# Edits to an antibody Fv against a bacterial DUF302 domain-containing protein

Target, a bacterial DUF302 domain-containing protein: MSYYFSKTLHISFDRAIAKVTESLQQSGFGILTEIDVQATMMKKLKIDMQSYKILGACNPAFAYQALQIEDKIGTMLPCNVVVQQTENGVEIAAIDPVASMQAVENPTLKEISEQVRVKLEEAIDRLED

Starting Fv, heavy chain (HC) and light chain (LC): VH: QVQLLESGGKLVKPGGSLRLSCAASGFTFSDSNMIWIRQAPGKGLEWISYIDRDGDEIIYADSLMGRFTISRDNAKNSLYLQMNSLRTEDTAVYYCARLGQMNLEKGEPAGGLEHWGQGTLVTVSS VL: DIVMTQSPLSLPVTPGEPASISCRSSQSLQNDDGVNLLEWYLQKPGQSPQLLIYLASERQSGVPDRFSGSGSGTDFTLKISRVEAEDAGVYYCMQVFEDPDTFGGGTKVEIK

Co-folded model of the target and the binder:
């Protein structure tokens, strides 16, 4: 069982960021946070790496419902989407919230996490070169 | 097999100009950060300039006093150093170098100036 | 600019014996996270420089474990536990803590 859904695109890193942002919006997710991991490693360690960004995607309606049911669920929000330069192209990987929330013992969250999974998987499946 | 090959070094008179090139192969040049270093004959290493992958961040050693310009052409896999108002103290072997890049797919760590060219000699003399 | 001072300037060593090279910086190379941003390079006769150590103590891939880096703040040391003939050359430290990066003056290791 994997904890993420991914697809590799054969386009530039910046275009991949734009495409996944647009696809997530079509599934109802806005980008709330962005972590440039390559820039952070360079700033803190003077170590370079291939381009790597973590996007925090949020669907506010699902987030509101989840917080009402499990107030500490914010430790697993927003849903992270990784955009990573690889030798074979740019890989975009979205968290599977059903997998990530397995340790949360709250059955009511399961229905929400399954709905979020469908939307994230659709966003990844929609990506095309 | 990462390769960096400098070219363009020659004898020039003081006050002259010269452009050095560094041809890159064996890696994704457009995703790499590049540096020029020089070494005067019989002397130590001197860091002179840095350019990031996009050309957005550029840094020069203070000793250059605005006389040198670093640039890159990612479509041609090439790094450049334009040198103007040359002085005799600019006589040196000029190296291009690539900042090492960690490969997350292979779990390979990296740091520092991992790859260097063989150098090109610039002589500034009357 | 950060001034890097190496000692000794020249170090004759008998093969099989240890060697130690000092590098001192004019200001601390330790950042707010406790990381020391110092590198060591070797230039063998007639060759381009090669990276040995980054982050003060991390060996580059392919560098023999007889090379070790240590130190923090302003005082750093490169040690070679048992010098071999191939270790001859000029050793440089370089700080990457602040722009512009700066090299030390070099330490020439000669095999006696």
């Amino acid at each position: 069982m994997s904890y993420y859904f991914s697809k590799t695109l054969h386009i530039s890193f910046d275009r991949a960021i734009a495409k996944v942002t647009e696809s997530l919006q079509q599934s109802g997710f806005g980008i709330l946070t962005e972590i440039d991991v390559q820039a952070t490693m360079m700033k803190k360690l003077k170590i370079d790496m291939q381009s790597y960004k973590i996007l925090g995607a949020c669907n506010p309606a699902f987030a509101y419902q989840a917080l009402q049911i499990e107030d500490k669920i914010g430790t697993m929000l927003p849903c992270n989407v990784v955009v990573q330069q690889t030798e074979n192209g740019v890989e975009i990987a979205a968290i599977d919230p059903v997998a990530s929330m397995q340790a949360v013992e709250n059955p009511t969250l399961k229905e929400i996490s399954e709905q979020v999974r469908v939307k994230l998987e659709e966003a990844i499946d929609r990506l095309e070169d | 097999q990462v390769q960096l090959l400098e070219s363009g070094g020659k004898l020039v008179k003081p006050g002259g100009s010269l452009r050095l090139s560094c041809a890159a192969s064996g890696f994704t040049f457009s995703d790499s950060n590049m540096i020029w270093i020089r070494q005067a004959p019989g002397k130590g290493l001197e860091w002179i300039s840095y350019i990031d992958r996009d050309g957005d961040e550029i840094i020069y050693a203070d000793s250059l006093m605005g006389r040198f310009t670093i640039s890159r052409d990612n479509a041609k896999n090439s790094l450049y150093l334009q040198m103007n108002s040359l002085r005799t103290e600019d006589t040196a072997v000029y190296y291009c170098a690539r900042l090492g890049q960690m490969n997350l797919e292979k779990g390979e760590p990296a740091g520092g100036l991992e790859h260097w060219g063989q150098g090109t000699l610039v002589t500034v003399s009357s | 600019d950060i001034v890097m001072t190496q000692s000794p300037l020249s170090l004759p060593v008998t093969p099989g014996e240890p060697a130690s090279i000092s590098c001192r910086s004019s200001q601390s190379l330790q950042n707010d996270d406790g990381v020391n941003l110092l590198e060591w390079y070797l230039q063998k006769p007639g060759q381009s420089p090669q990276l040995l150590i980054y982050l003060a103590s991390e060996r580059q891939s392919g560098v023999p474990d007889r090379f070790s880096g240590s130190g923090s703040g302003t005082d750093f040391t490169l040690k070679i536990s048992r010098v071999e003939a191939e270790d001859a050359g000029v050793y440089y430290c370089m700080q990457v803590f602040e722009d512009p990066d700066t090299f030390g003056g070099g330490t020439k290791v000669e095999i006696k």

The site centered on a target loop running from Lys46 to Gln50. It also took in helical residues Gln38, Met42, Lys44 and Leu45, strand residues Tyr52, Gln84 and Thr86, and Glu87 in another loop. Residues labeled HC or LC belong to the antibody, numbered sequentially along each chain, and unlabeled residues belong to the target. All structures were modeled, and every binding effect is a prediction rather than a measurement.

## Trial 1: HC D31S and HC M102A

The HC D31S, HC M102A variant was predicted to bind more strongly than the start, and became the working design. In CDR-H3, HC Ala102 kept the methionine's backbone hydrogen bond with Asp48 and its packing on Met49, so a long side chain appeared unnecessary. HC Ser31 gave up the aspartate's hydrogen bond to Ser51, while HC Arg53 and HC Gln101 lost theirs to the Met49 backbone. These contacts did not explain the gain.

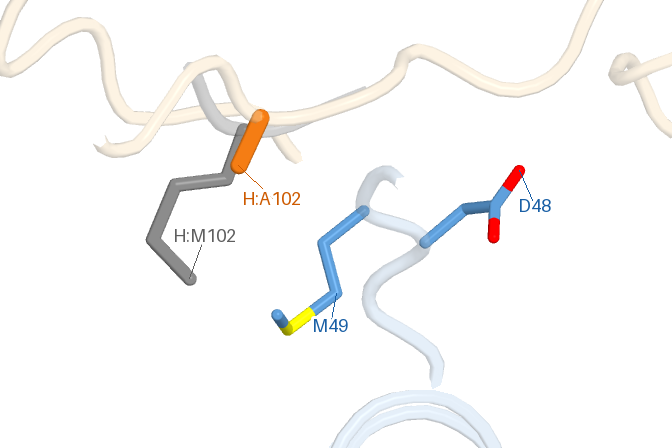
HC M102A beside Asp48 and Met49, with the old side chain gray, the new one orange and target residues blue. These views use one predicted model apiece and draw its polar contacts as dashes; the discussion ignores those that don't recur across predictions.

## Trial 2: HC G107K and LC V96R

For HC G107K with LC V96R, the predicted outcome was a gain of affinity, and both were carried forward. In CDR-L3, LC Arg96 preserved the valine's contacts with Lys46 and added a hydrogen bond to that residue's backbone. LC Leu37 also gained packing on Lys46. HC position 107 made no stable contact before or after, which made the arginine a plausible, though unisolated, contributor.

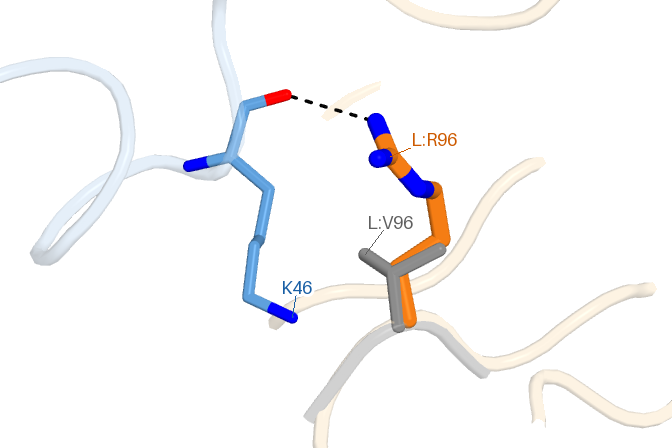
LC V96R beside Lys46.

## Trial 3: HC Q101K and LC R96Q

All told, the HC Q101K, LC R96Q variant was predicted to bind more weakly than the working design. HC Lys101 retained packing on Asp48, Met49 and Gln50, and turned a hydrogen bond with Asp48 into a salt bridge. LC Gln96 lost both hydrogen bonds to Lys46, which may have outweighed the new charge pair.

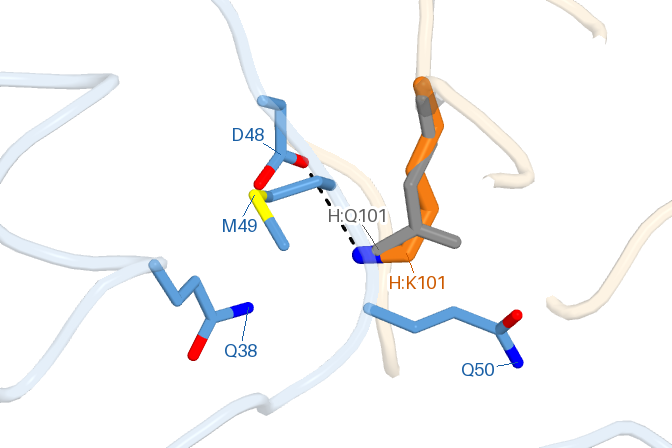
HC Q101K with Gln38, Asp48, Met49 and Gln50.

## Trial 4: HC A102Y and LC R96E

After HC A102Y and LC R96E, the binder showed a large loss in predicted affinity. In the working design, HC Ala102 made backbone hydrogen bonds with both Asp48 and Gln50 and packed on Met49. The tyrosine kept only the Asp48 bond, suggesting that its ring fitted poorly. LC Glu96 lost the arginine's bond to the Lys46 backbone and formed no salt bridge.

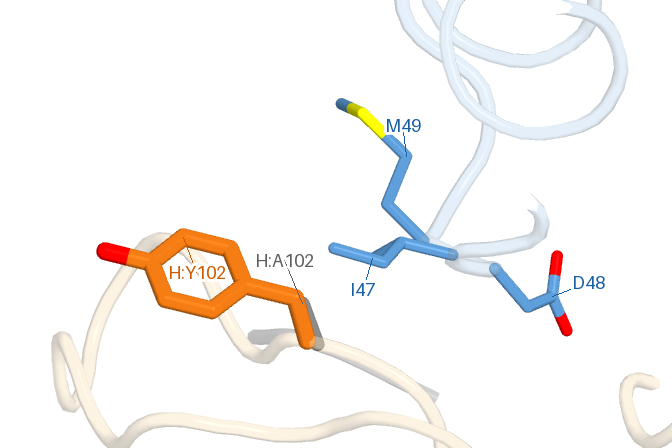
HC A102Y with Ile47, Asp48 and Met49.

## Trial 5: HC L99A and HC A110V

HC L99A with HC A110V gave a worse binder in the model. HC Leu99 had packed on Met42 and Asp48, whereas alanine made no lasting contact, and HC Asn33 lost its hydrogen bond to Asp48. HC position 110 only grazed Ile47 in either form. Lost packing from CDR-H3 was the likelier cause.

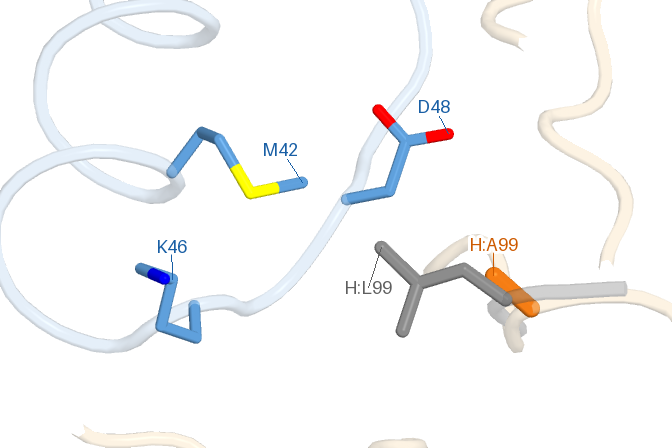
HC L99A with Met42, Lys46 and Asp48.

## Trial 6: HC R53T, HC L99E and HC G100V

The computed effect of HC R53T, HC L99E and HC G100V was strongly unfavorable for binding. No reliable pose emerged, so new contacts could not be assigned. All three original residues lay by Asp48, and HC Arg53 in CDR-H2 had formed a salt bridge with it. Removing that positive charge while adding a negative one nearby may have repelled the aspartate.

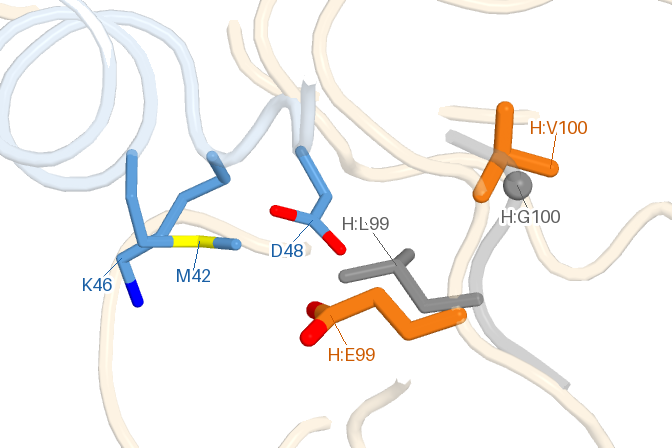
HC L99E and HC G100V, laid onto the earlier design's pose, with Met42, Lys46 and Asp48.

## Trial 7: HC A102S and LC L55V

The HC A102S, LC L55V variant was predicted to bind less strongly. HC Ser102 added a hydrogen bond to the Asp48 backbone but lost the Gln50 bond and the Met49 packing. In CDR-L2, LC Leu55 had covered Leu45 and Ile47, while the shorter valine only brushed Leu45. Both edits thus gave up nonpolar contact.

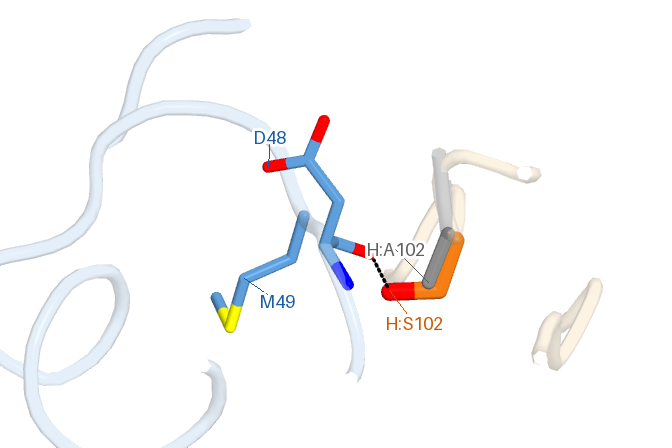
HC A102S beside Asp48 and Met49.

## Trial 8: HC N103D and HC E105K

For HC N103D with HC E105K, the predicted outcome was essentially no change in affinity, and neither was kept. HC Asp103 replaced a hydrogen bond to Glu87 with a like-charge pairing. HC Lys105 removed another such pairing, stayed on Thr86 and formed a salt bridge with Glu91. The two charge effects may have canceled.

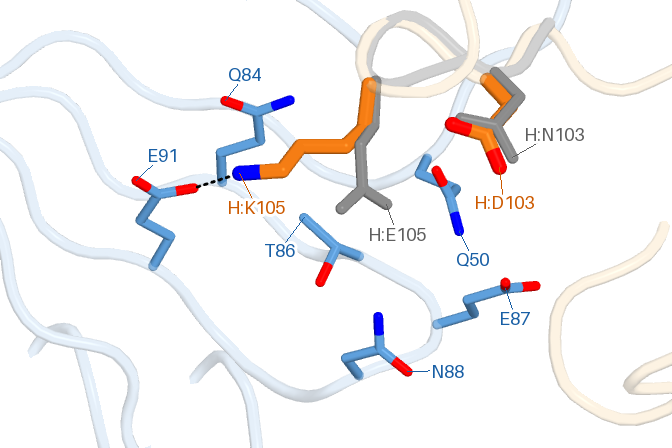
HC E105K and HC N103D with Gln50, Gln84, Thr86, Glu87, Asn88 and Glu91.

## Trial 9: HC A102N, LC N31Y and LC L55M

All told, the HC A102N, LC N31Y, LC L55M variant was predicted to bind far more weakly. HC Asn102 retained the alanine's contacts and added a hydrogen bond. In CDR-L1, LC Tyr31 packed on Leu45 but lost the asparagine's bond to the Lys44 backbone, and the LC Asp33 salt bridge to Lys44 disappeared. LC Met55 held only Ile47, and HC Arg53 switched from Asp48 to Asp36, suggesting a shifted pose.

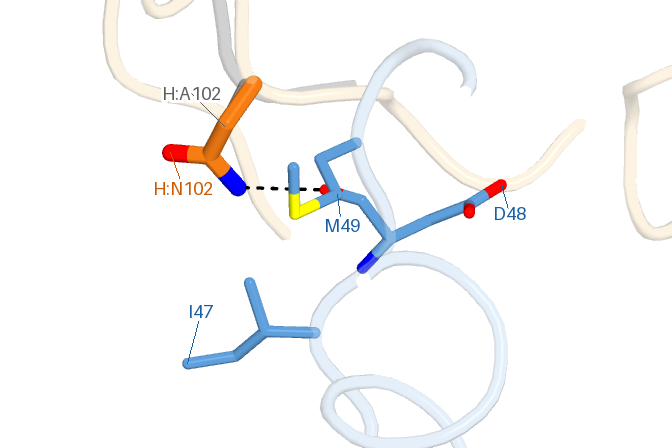
HC A102N with Ile47, Asp48 and Met49.

## Trial 10: HC L99F and HC E105D

After HC L99F and HC E105D, the binder showed a loss in modeled affinity. HC Asp105 remained on Thr86 and shed the like-charge contact with Glu87. HC Phe99, like alanine earlier, lost the packing on Met42 and Asp48, and HC Asn33 again lost its Asp48 bond. The position seemed to depend on leucine's shape as well as its hydrophobicity.

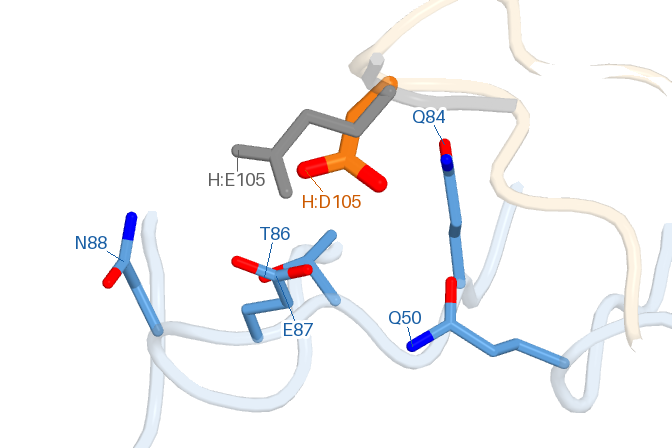
HC E105D with Gln50, Gln84, Thr86, Glu87 and Asn88.

## Trial 11: HC Q101R and LC R96D

HC Q101R with LC R96D gave a worse predicted binder. Both formed salt bridges, HC Arg101 with Asp48 and LC Asp96 with Lys46. However, HC Gln101's hydrogen bond to Asp48 and LC Arg96's to the Lys46 backbone were gone. As in trial 3, complementary charge apparently did not compensate.

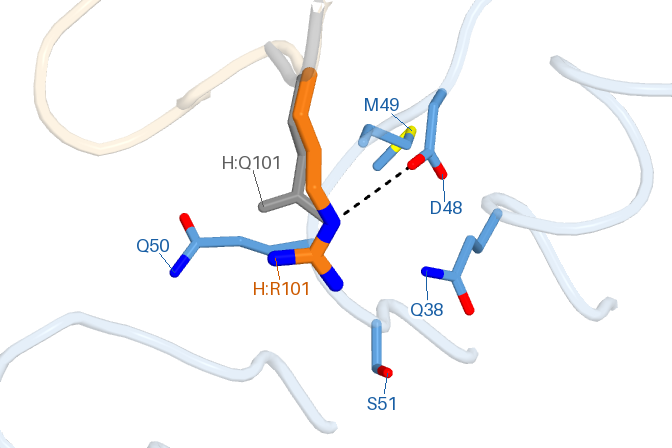
HC Q101R with Gln38, Asp48, Met49, Gln50 and Ser51.

## Trial 12: LC N31Q and LC L55T

The predicted effect of LC N31Q and LC L55T was strongly unfavorable for binding. LC Gln31, one methylene longer than asparagine, lost the Lys44 backbone bond, and the small, polar LC Thr55 left Leu45 and Ile47. As in trial 9, the LC Asp33 salt bridge broke and HC Arg53 moved to Asp36. These two light-chain positions may together have held the pose.

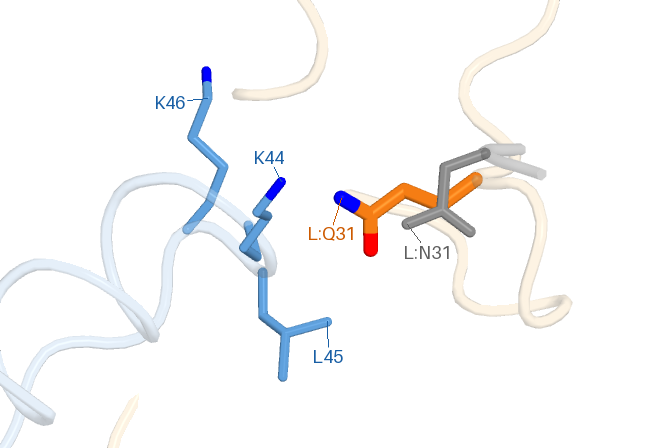
LC N31Q, with the old binder laid onto the new pose, beside Lys44, Leu45 and Lys46.

## Trial 13: HC K106H and LC L55M

The HC K106H, LC L55M variant was expected to bind less strongly. LC Met55 packed on both Leu45 and Ile47, as leucine had. HC His106, shorter than lysine and mostly uncharged, lost the salt bridge and packing with Glu87, the more evident explanation.

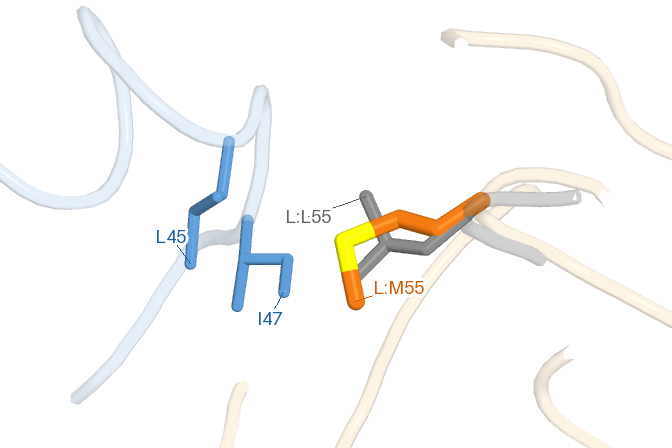
LC L55M beside Leu45 and Ile47.

## Trial 14: HC N33I, HC L104P and LC F97Y

For HC N33I, HC L104P and LC F97Y, the predicted outcome was a gain of affinity, and all three entered the working design. HC Ile33 packed on Asp48 instead of hydrogen bonding to it. HC Pro104 kept Met49 but released Tyr52, and LC position 97 still only skimmed Lys46.

HC Gln101 gained a hydrogen bond to Gln50, HC Asn103 moved from Glu87 to pack on Gln50, and HC Leu99 left Met42. Proline may have stiffened CDR-H3 in a favorable shape, but no edit was tested alone.

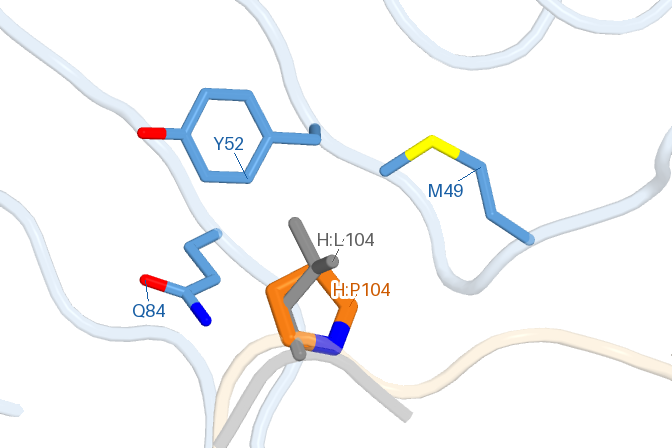
HC L104P with Met49, Tyr52 and Gln84.

## Trial 15: HC Q101V and HC K106T

All told, the HC Q101V, HC K106T variant was predicted to bind much like the new working design, and was not kept. HC Val101 packed on Asp48, Met49 and Gln50 without the glutamine's hydrogen bonds, and HC Thr106 lost the Glu87 salt bridge. The contacts did not explain this tolerance, which suggested that neither polar interaction was essential.

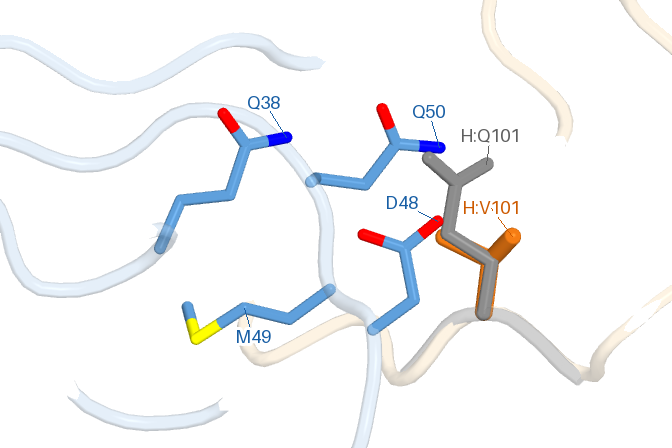
HC Q101V with Gln38, Asp48, Met49 and Gln50.

## Trial 16: HC A102V, HC E105H and LC L37D

After HC A102V, HC E105H and LC L37D, the binder showed a loss in predicted affinity. HC Val102 matched the alanine's contacts. HC His105 stayed on Thr86 but lost a bond to the Glu87 backbone, and the HC Lys106 salt bridge also broke. LC Asp37 kept the leucine's contact with Lys46 but left Leu45, as did LC Leu55. A charge beside this hydrophobic patch was plausibly costly.

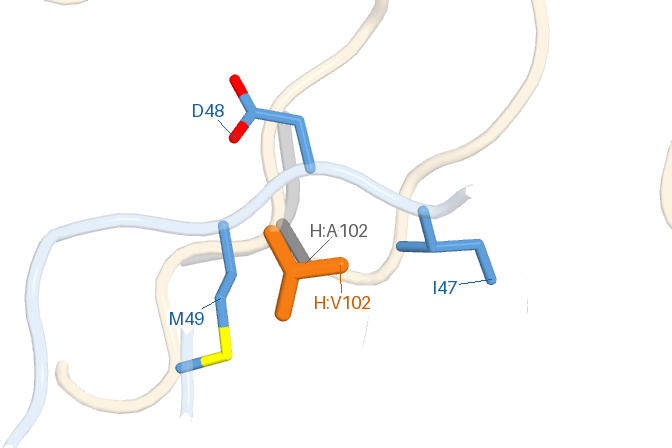
HC A102V with Ile47, Asp48 and Met49.

## Trial 17: HC I33L and LC R96Y

HC I33L with LC R96Y gave a far worse binder in the model, with no dependable pose. The edits replaced an isoleucine that had packed on Asp48 and an arginine that had made two hydrogen bonds with Lys46. Their effects could not be separated.

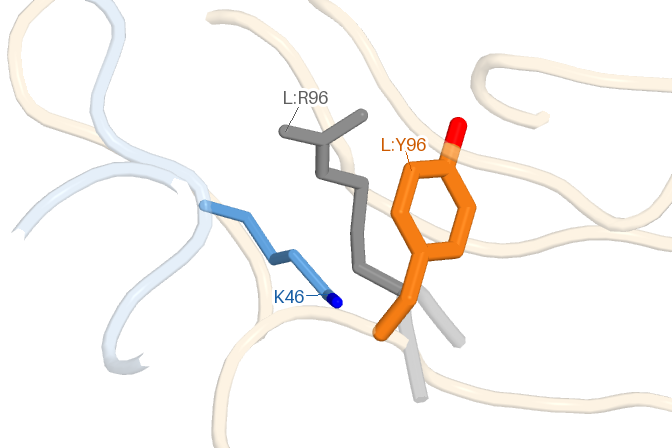
LC R96Y beside Lys46.

## Final design

The best design came from trial 14 and carried HC D31S, N33I, M102A, L104P and G107K, with LC V96R and F97Y. It was predicted to bind far better than the start, through a confidently modeled interface.

Final sequence: VH: QVQLLESGGKLVKPGGSLRLSCAASGFTFSSSIMIWIRQAPGKGLEWISYIDRDGDEIIYADSLMGRFTISRDNAKNSLYLQMNSLRTEDTAVYYCARLGQANPEKKEPAGGLEHWGQGTLVTVSS VL: DIVMTQSPLSLPVTPGEPASISCRSSQSLQNDDGVNLLEWYLQKPGQSPQLLIYLASERQSGVPDRFSGSGSGTDFTLKISRVEAEDAGVYYCMQRYEDPDTFGGGTKVEIK

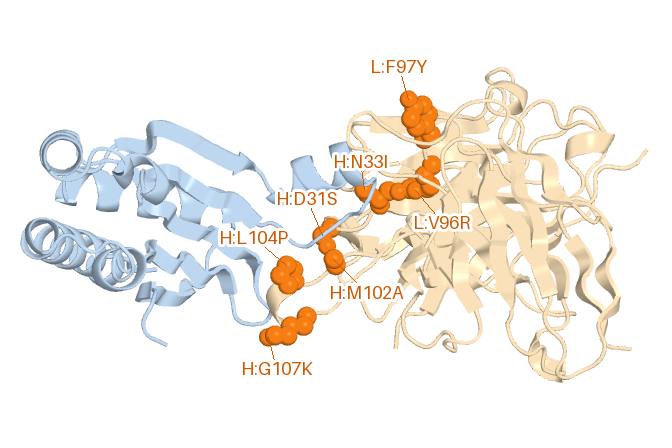
The final complex, with the target pale blue, the binder pale orange and side chains that differ from the start as orange spheres.

## What the target wants from a binder

The predictions favored a close hold on the stretch from Lys44 to Gln50. On the light chain, that meant LC Asn31 and LC Asp33 as polar partners for Lys44, and LC Leu37 and LC Leu55 as hydrophobic cover for Leu45 and Ile47. LC Arg96 hydrogen bonded to the Lys46 backbone, and every variant replacing it was predicted to bind worse, although each carried another edit.

On the heavy chain, the predictions favored positive HC Arg53 beside Asp48, with aliphatic HC Ile33 and HC Leu99 packed against it. Alanine sufficed at HC position 102, whose backbone paired with Asp48 and Gln50, and HC Pro104 rested on Met49. HC position 101 accepted glutamine or valine, and the contacts near Glu87 appeared more negotiable.

The modeled outcomes argued against short or polar residues over Leu45 and Ile47, longer side chains at LC position 31, aromatic rings at HC positions 99 and 102, and added negative charge near Asp48. New salt bridges alone were a poor guide to predicted affinity.